# Design review: a minibinder for a bacterial peptidyl-prolyl cis-trans isomerase

The target is a bacterial peptidyl-prolyl cis-trans isomerase, possibly one domain of it.

Target sequence: MLKTITAAAVLLFASQAVAADLKIEDLEVGTGATATPGSTVTVDYTGWLEDGTKFDSSLDRNDPFTFQLGAGRVIKGWDQGIEGMKEGGVRKLTIPPEMAYGNRAVGGGLIPANSTLIFEVELHDVDK

Starting binder: MTEEQKKVYLMIQRKQVRLEFASDTFDNNTSNVERVKLAKKMRKTAKEKGAFIDEFIRLLEES

In silico complex, binder last:
């Protein structure tokens, strides 16, 4: 009967976003303590859009950033992407919008809605 | 806009990114001690943004 057509029509009306994966690249592997959920970590970072626009850097302010890992204090791509880093390490994180700011534009549109963010993160210290 | 005006406007936008980042942290909340620390950082960033806005106005009025 035509019941299958109704299910197909529903699928045709459903807009499904294919979630991009968090990309983690170890540029340098550290030798010190490992960052685990609950650790207090101190990092330097620089963030760019895919087109190369720099939107923030702790290095420009000489102000390393300290936060509790895995506590939702930062975007999801950071909580997941920094986990497992060792002190002295550097990671490049390519973060899909779903793990960053999603549909929200930030900085008066400096970061447009649905932006993929690229970070380089250097882990200086892990304090458990 | 002139190149100088664009550069100052970019600084305003970067300070706004910092404020929104701090605001998001506030929503995922911790102790009042940490809230005060974050709010002080937000106040400092807001003052810096204000200074860039003042400069932007000056540049616009000169052009």
């Amino acid at each position: 009967m035509l019941k299958t057509i109704t299910a197909a029509a529903v699928l045709l009306f459903a807009s499904q976003a294919v979630a991009a994966d968090l990309k983690i690249e170890d540029l340098e592997v550290g030798t010190g303590a490992t960052a685990t959920p609950g650790s207090t970590v101190t990092v330097d970072y620089t963030g760019w859009l895919e087109d190369g626009t720099k939107f923030d850097s702790s290095l420009d302010r000489n102000d390393p950033f300290t936060f509790q890992l895995g506590a939702g204090r930062v975007i999801k791509g950071w909580d997941q992407g920094i986990e497992g880093m060792k002190e002295g390490g550097v990671r490049k994180l390519t973060i899909p919008p779903e793990m960053a700011y999603g549909n929200r534009a930030v900085g008066g549109g400096l970061i447009p809605a649905n932006s993929t963010l690229i970070f380089e993160v250097e882990l200086h210290d892990v304090d458990k | 806009m002139t190149e100088e005006q664009k550069k100052v406007y970019l600084m305003i936008q970067r300070k706004q990114v910092r404020l929104e980042f701090a605001s998001d942290t506030f929503d995922n909340n911790t102790s009042n001690v940490e809230r005060v620390k974050l709010a002080k950082k937000m106040r400092k960033t807001a003052k810096e943004k204000g200074a860039f806005i003042d400069e932007f106005i000056r540049l616009l009025e000169e052009s």

The structures and binding effects below may be plausible, but all are computed and none has been measured.

## Round 1: F21W

The starting design served as the first incumbent, meaning the best design so far. This round swapped phenylalanine for tryptophan at binder position 21, on helix 1. F21 packed against the target's F65 and V74.

Were the incumbent to take on F21W, the predicted result would be a large loss of binding. The starting design stayed in place. The model did not settle on a reliable placement for the variant, so W21's contacts are unknown. Tryptophan is bulkier than phenylalanine, and the extra size may not have suited this spot.

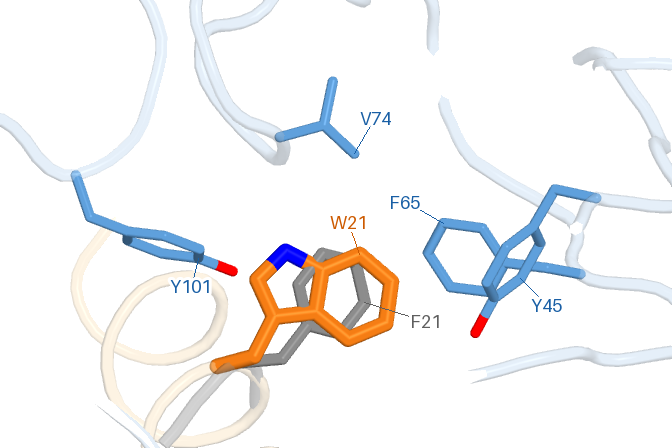
Close-up of F21W laid onto the earlier design's pose, with the old side chain gray, the new one orange and target residues Y45, F65, V74 and Y101 blue. Dashes in these pictures mark polar contacts in a single prediction; the description keeps to bonds found in a majority of the models.

## Round 2: E20A

Next door on helix 1, E20 packed on the target's V106, and its side chain hydrogen-bonded to the backbone of G107. The swap cut it back to alanine.

As a variant of the incumbent, E20A was predicted to be a far weaker binder of the target, and it was not carried forward. Again the modelled complex was too uncertain to read contacts from. Alanine has neither the negative charge nor the hydrogen-bonding group of glutamate, which is the likeliest reason for the drop.

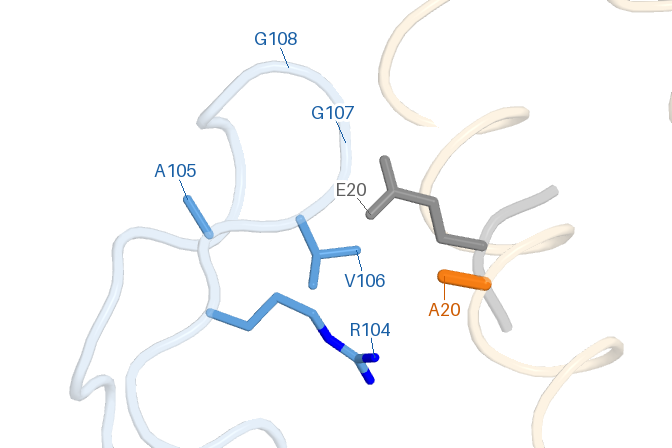
Close-up of E20A beside target residues R104, A105, V106, G107 and G108.

## Round 3: E20Y

The same glutamate, with the same contacts to V106 and G107, was swapped for tyrosine, which is large, aromatic and uncharged.

The way I see it, E20Y is a heavy loss for binding, as far as the prediction goes. The incumbent was kept. No dependable arrangement emerged for Y20 either. Tyrosine can still form hydrogen bonds, so the missing negative charge is a reasonable suspect.

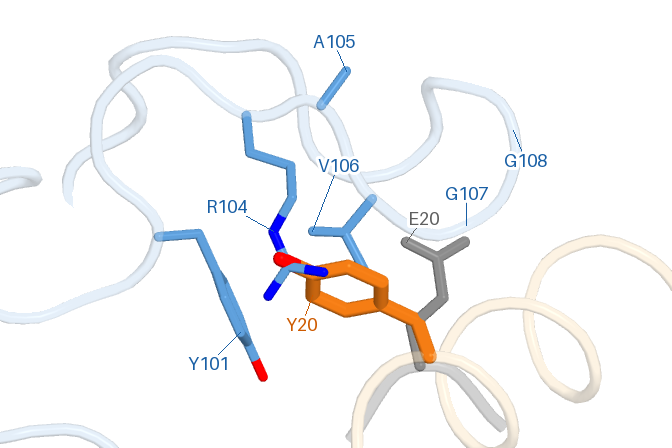
Close-up of E20Y laid onto the earlier design's pose, near target residues Y101, R104, A105, V106, G107 and G108.

## Round 4: Q16M, D24P and V36I

Three swaps came together. On helix 1, Q16 packed on the target's G107, and D24 formed a salt bridge with its R104. V36, on helix 2, had no lasting contact with the target.

Were the binder to take on Q16M, D24P and V36I, the expected result would be a loss of binding, so the starting design remained the incumbent. The variant's interface could not be modelled with confidence. Proline cannot replace aspartate's charge opposite R104, which may have contributed, but the three swaps were never separated.

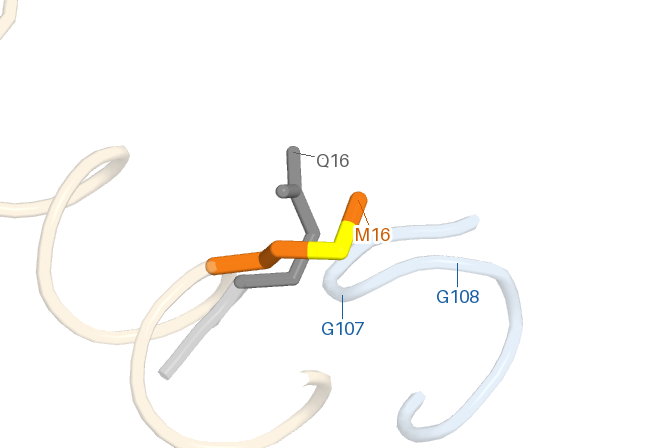
Close-up of Q16M beside target residues G107 and G108.

## Round 5: Q16L, F21T and T25D

This set also sat on helix 1. Q16 packed on G107, F21 on F65 and V74, and the side chain of T25 hydrogen-bonded to the backbone of the target's R73.

As a variant of the incumbent, the triple swap was predicted to be a much weaker binder of the target, and it was dropped. Its bound pose was unclear, leaving no new contacts to report. Threonine is smaller and more polar than phenylalanine, a poor match for F65 and V74, though blame cannot be assigned within the set.

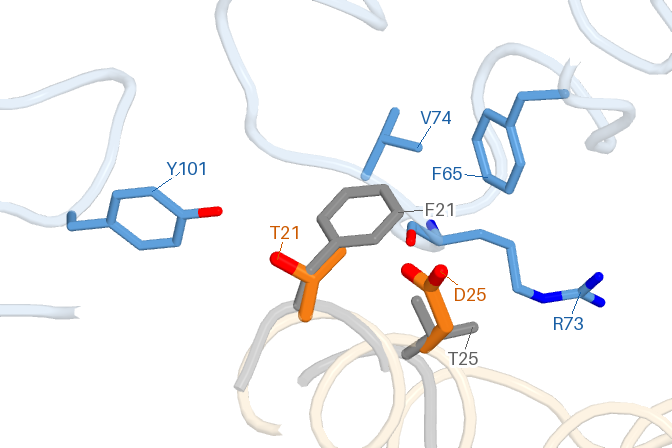
Close-up of F21T and T25D laid onto the earlier design's pose, near target residues F65, R73, V74 and Y101.

## Round 6: N29S

N29 sits in the loop after helix 1 and made no lasting contact with the target. The swap put the smaller serine there.

The way I see it, N29S is a gain for binding, by the model's reckoning, and it became the new incumbent. S29 came only lightly against the target's R73. So slight a touch does not explain the improvement.

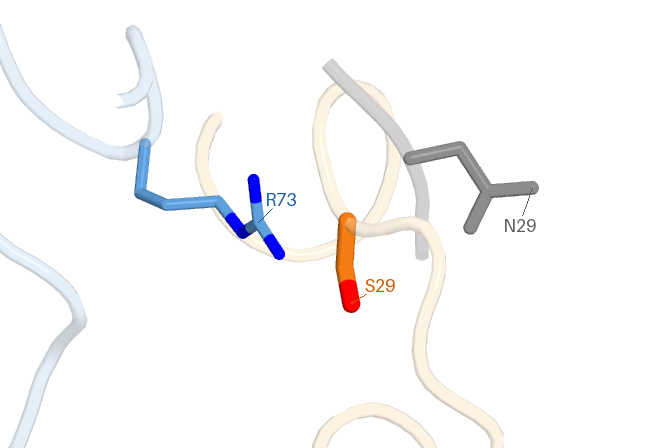
Close-up of N29S beside target residue R73.

## Round 7: R18Y

R18, on helix 1, packed on the target's R61 and formed a salt bridge with its D63. It also placed one positive charge close to another, that of R61. The swap exchanged arginine for tyrosine.

Were the binder to take on R18Y, the predicted result would be a large improvement in binding. The variant became the incumbent, keeping S29. Y18 still packed on R61. Elsewhere on the binder, V17 gained packing on the target's F55, while T25 and L38 gained packing on F65. Relief from the like charges probably helped, since tyrosine can lie against arginine without repelling it.

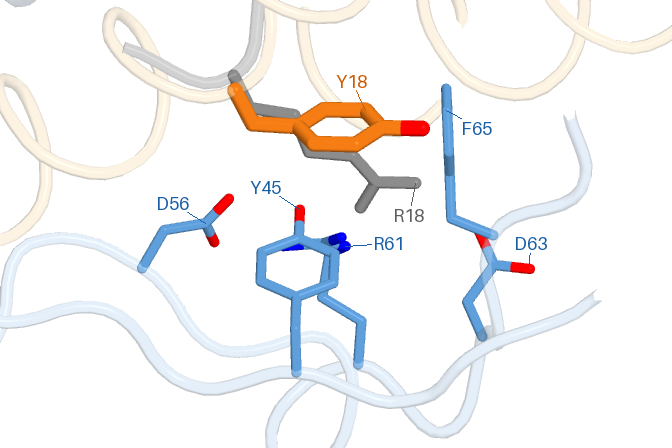
Close-up of R18Y among target residues Y45, D56, R61, D63 and F65.

## Round 8: G50A

G50 lies on helix 2, away from the target, and touched nothing there. The swap added alanine's single methyl group.

As a variant of the incumbent, G50A was predicted to be about as effective a binder of the target, so the incumbent stayed. A50 made no lasting contact either, which fits a result this flat.

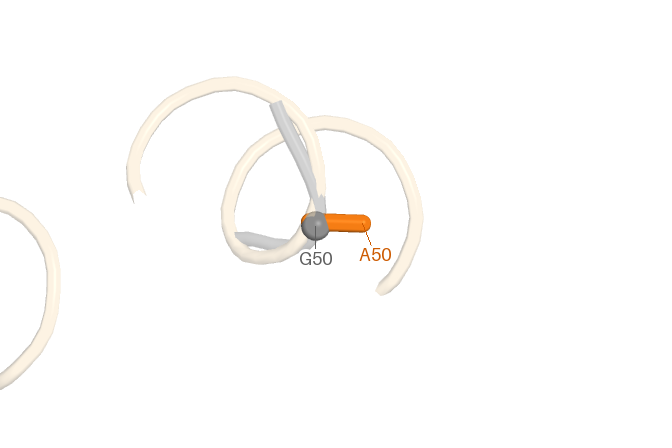
Close-up of G50A, where no target residue is close enough to be drawn.

## Round 9: E20A, D24F and K41Q

By now E20 formed a salt bridge with R104 as well as packing on V106 and hydrogen-bonding to the G107 backbone. D24 shared R104. On helix 2, K41 packed on D63, formed a salt bridge with it, and hydrogen-bonded to the backbone of the target's P64. All three were swapped at once.

The way I see it, this trio is a severe loss for binding, again only as predicted, and it was set aside. A20 kept just a faint touch on V106, F24 packed on R73 and V74, and Q41 packed on D63. N28 also lost its side-chain hydrogen bond to the backbone of G72. The set removed three charged side chains, which probably cost more than F24's new packing returned.

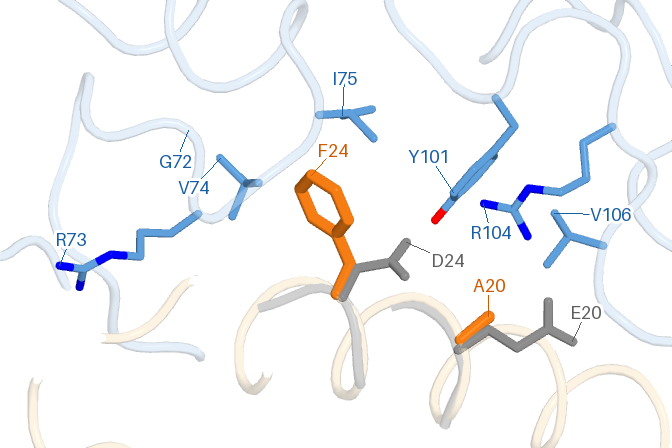
Close-up of D24F and E20A among target residues G72, R73, V74, I75, Y101, R104 and V106.

## Round 10: Q16L, E20Y and K41G

Q16 still packed on G107, while E20 and K41 held the contacts described in the previous round. The swaps brought in leucine, tyrosine and glycine.

Were the incumbent to take on all three, the modelled result would be a large loss of binding, and it was left unchanged. L16 kept its packing on G107. Y20 packed on Y101 and V106 and hydrogen-bonded to R104, but G41 only grazed D63. K44 gained a hydrogen bond to the backbone of R61, while D24 lost its salt bridge with R104. The lost charge pairing is a likely factor, though the set does not show which swap mattered most.

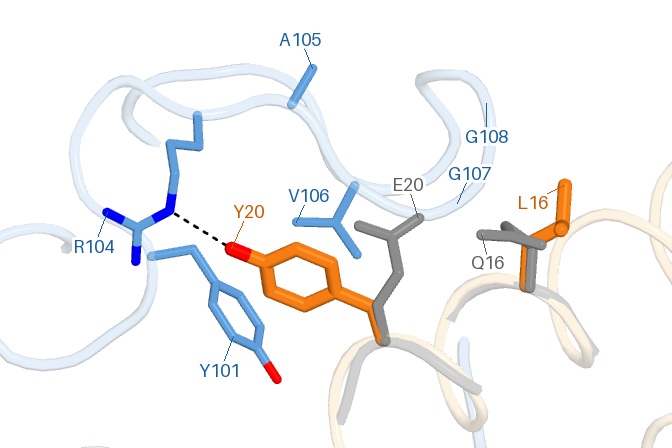
Close-up of E20Y and Q16L among target residues Y101, R104, A105, V106, G107 and G108.

## Round 11: V17A

V17, on helix 1, packed on four target residues: F55, V106, L110 and I111. The swap trimmed it to alanine.

As a variant of the incumbent, V17A was predicted to be a weaker binder of the target and was not adopted. A17 made only slight contact with V106 and G107, although R14 gained packing on L110. The smaller side chain probably gave up useful nonpolar contact.

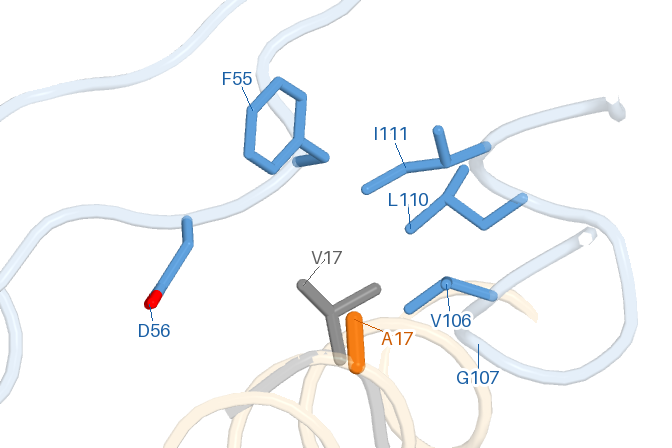
Close-up of V17A among target residues F55, D56, V106, G107, L110 and I111.

## Round 12: M11E, F21M and A22L

All three swaps were on helix 1. F21 packed on Y45, F65, V74 and W78 of the target. M11 and A22 had no lasting contact with it.

The way I see it, this combination is a gain for binding, if the prediction holds, and it became the incumbent. M21 packed on Y45 and F65, L22 lightly met F65, and E11 stayed clear of the target. K41 kept its salt bridge with D63 but lost its packing there and its hydrogen bond to the P64 backbone. With contacts lost overall, the interface does not explain the gain, and no single swap can claim it.

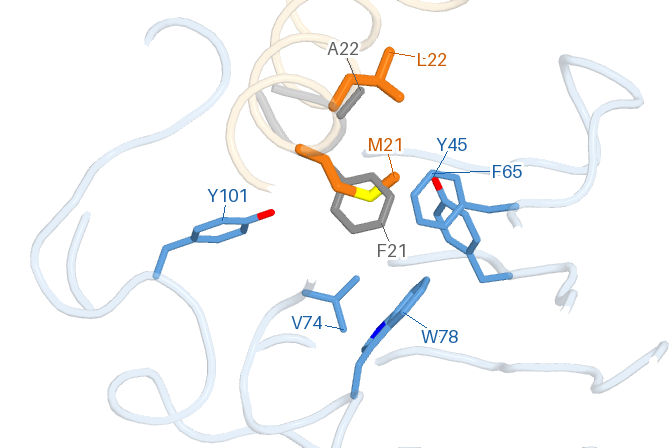
Close-up of F21M and A22L among target residues Y45, F65, V74, W78 and Y101.

## Round 13: E20L

E20 still had its salt bridge with R104, its packing on V106 and its hydrogen bond to the G107 backbone. Leucine, nonpolar and similar in size, took its place.

Were the binder to take on E20L, the predicted result would be a loss of binding, so glutamate stayed. L20 packed on Y101 and V106, and Q13 gained packing on G107, but V17 lost its packing on L110. Greasy contact apparently did not make up for the lost charge and hydrogen bond.

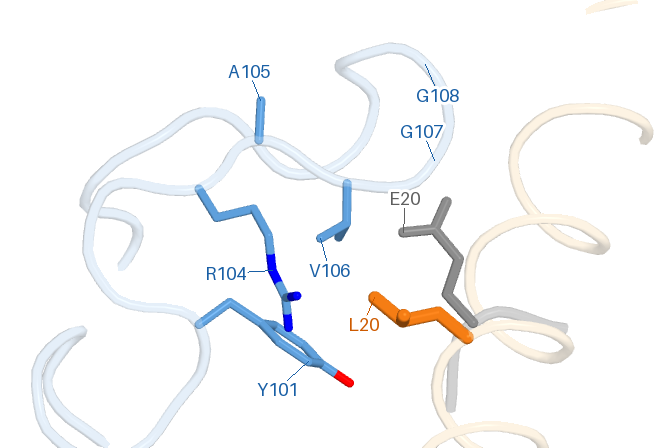
Close-up of E20L among target residues Y101, R104, A105, V106, G107 and G108.

## Round 14: M21F, V33E and K41A

M21 packed on Y45 and F65, and K41 held its salt bridge with D63. V33, on helix 2, had no lasting contact with the target. The set returned phenylalanine to position 21 and changed the other two.

As a variant of the incumbent, the set was predicted to bind the target about equally well, and the incumbent stood. F21 packed on F65, V74 and W78, Y18 gained packing on D56, and neither E33 nor A41 made lasting contact. The new packing may have offset the lost salt bridge.

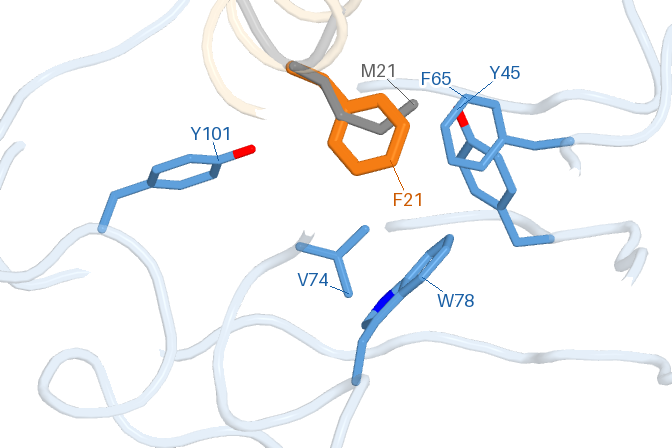
Close-up of M21F among target residues Y45, F65, V74, W78 and Y101.

## Round 15: L10F, R14K and L22V

On helix 1, L10 packed on L110. R14 packed on K54 and F55, and its side chain hydrogen-bonded to the K54 backbone. L22 lightly met F65.

The way I see it, this set is close to a non-event for binding, on the model's evidence, and nothing was carried forward. F10 packed on T53 and L110, K14 on F55 and L110, and V22 still met F65 lightly. Y18 gained packing on D56, and K41 on F65. Each swap kept the general character of its side chain, which may be why so little changed.

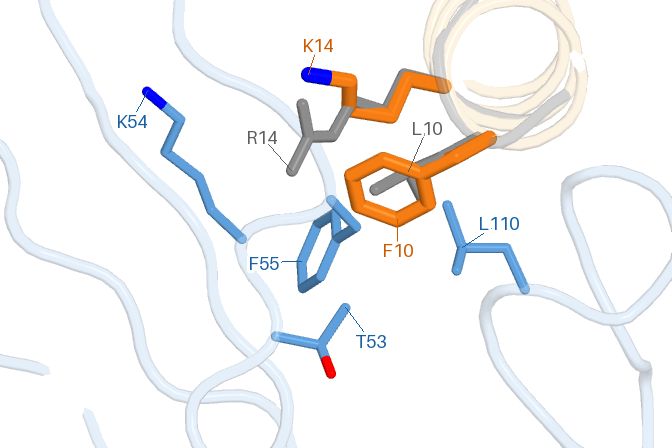
Close-up of R14K and L10F among target residues T53, K54, F55 and L110.

## Round 16: Y9L, M21F and S29T

Y9, on helix 1, had no lasting contact with the target. M21 packed on Y45 and F65, and S29 lightly touched R73.

Were the incumbent to take on these swaps, the predicted result would be essentially no change in binding, and it kept its place. L9 stayed clear of the target, F21 packed on F65, V74 and W78, and T29 kept the light touch on R73. Y18 gained packing on D56, while T30 lost its hydrogen bond to R73. Those gains and losses may roughly cancel.

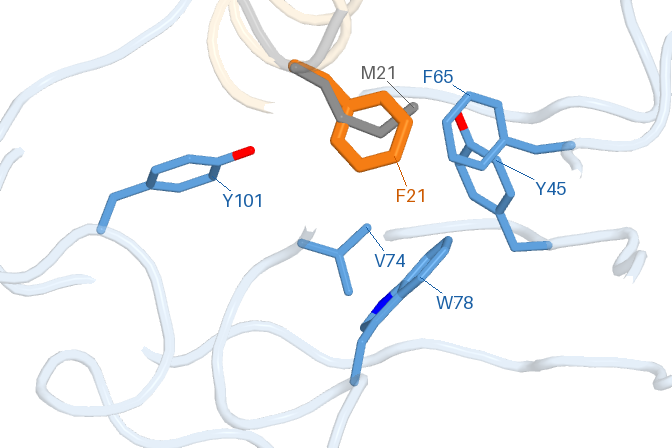
Close-up of M21F among target residues Y45, F65, V74, W78 and Y101.

## The final design

The best design overall was the incumbent set in round 12. It differs from the start by M11E, R18Y, F21M, A22L and N29S, and is predicted to bind far better than the starting design.

Final binder: MTEEQKKVYLEIQRKQVYLEMLSDTFDNSTSNVERVKLAKKMRKTAKEKGAFIDEFIRLLEES

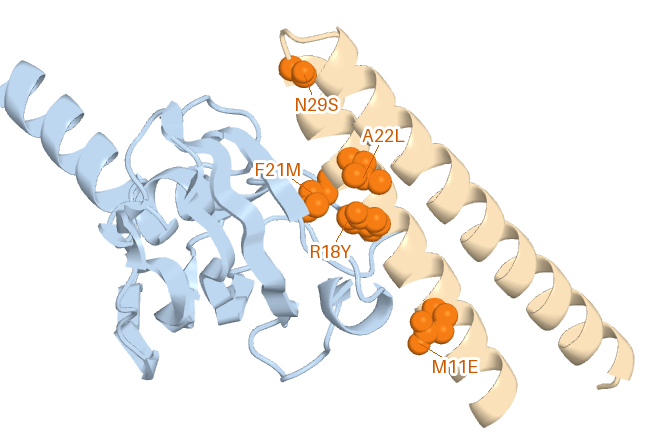
The whole final complex, with the target pale blue, the binder pale orange and the side chains that differ from the start shown as orange spheres.

## What this target wants from a binder

Helix 1 carries most of the modelled interface. The clearest demand is at position 20, where the predictions favor glutamate, able to pair with R104 and hydrogen-bond to the G107 backbone. Alanine, tyrosine and leucine each lost ground there on their own.

Position 18 favors an aromatic side chain against R61; avoid a positive charge there. Position 17 wants a nonpolar side chain larger than alanine, to reach F55, V106, L110 and I111. Position 21 suits methionine or phenylalanine against F65. Tryptophan fared badly alone, and threonine only as part of a losing set.

At position 10, leucine or phenylalanine can pack on L110, and at 14, arginine or lysine can pack on F55; those alternatives were tried together, with little predicted change. Serine at 29 helped by itself, for reasons the contacts do not show.

Other advice is more tentative. Keeping Q16 on G107, D24 opposite R104 and T25 on R73 looks prudent, but swaps there were tried only within losing sets. K41's salt bridge with D63 may be dispensable, since alanine there came in a set that held level. N28, T30 and L38 also touch the target and were never swapped, so their importance remains open.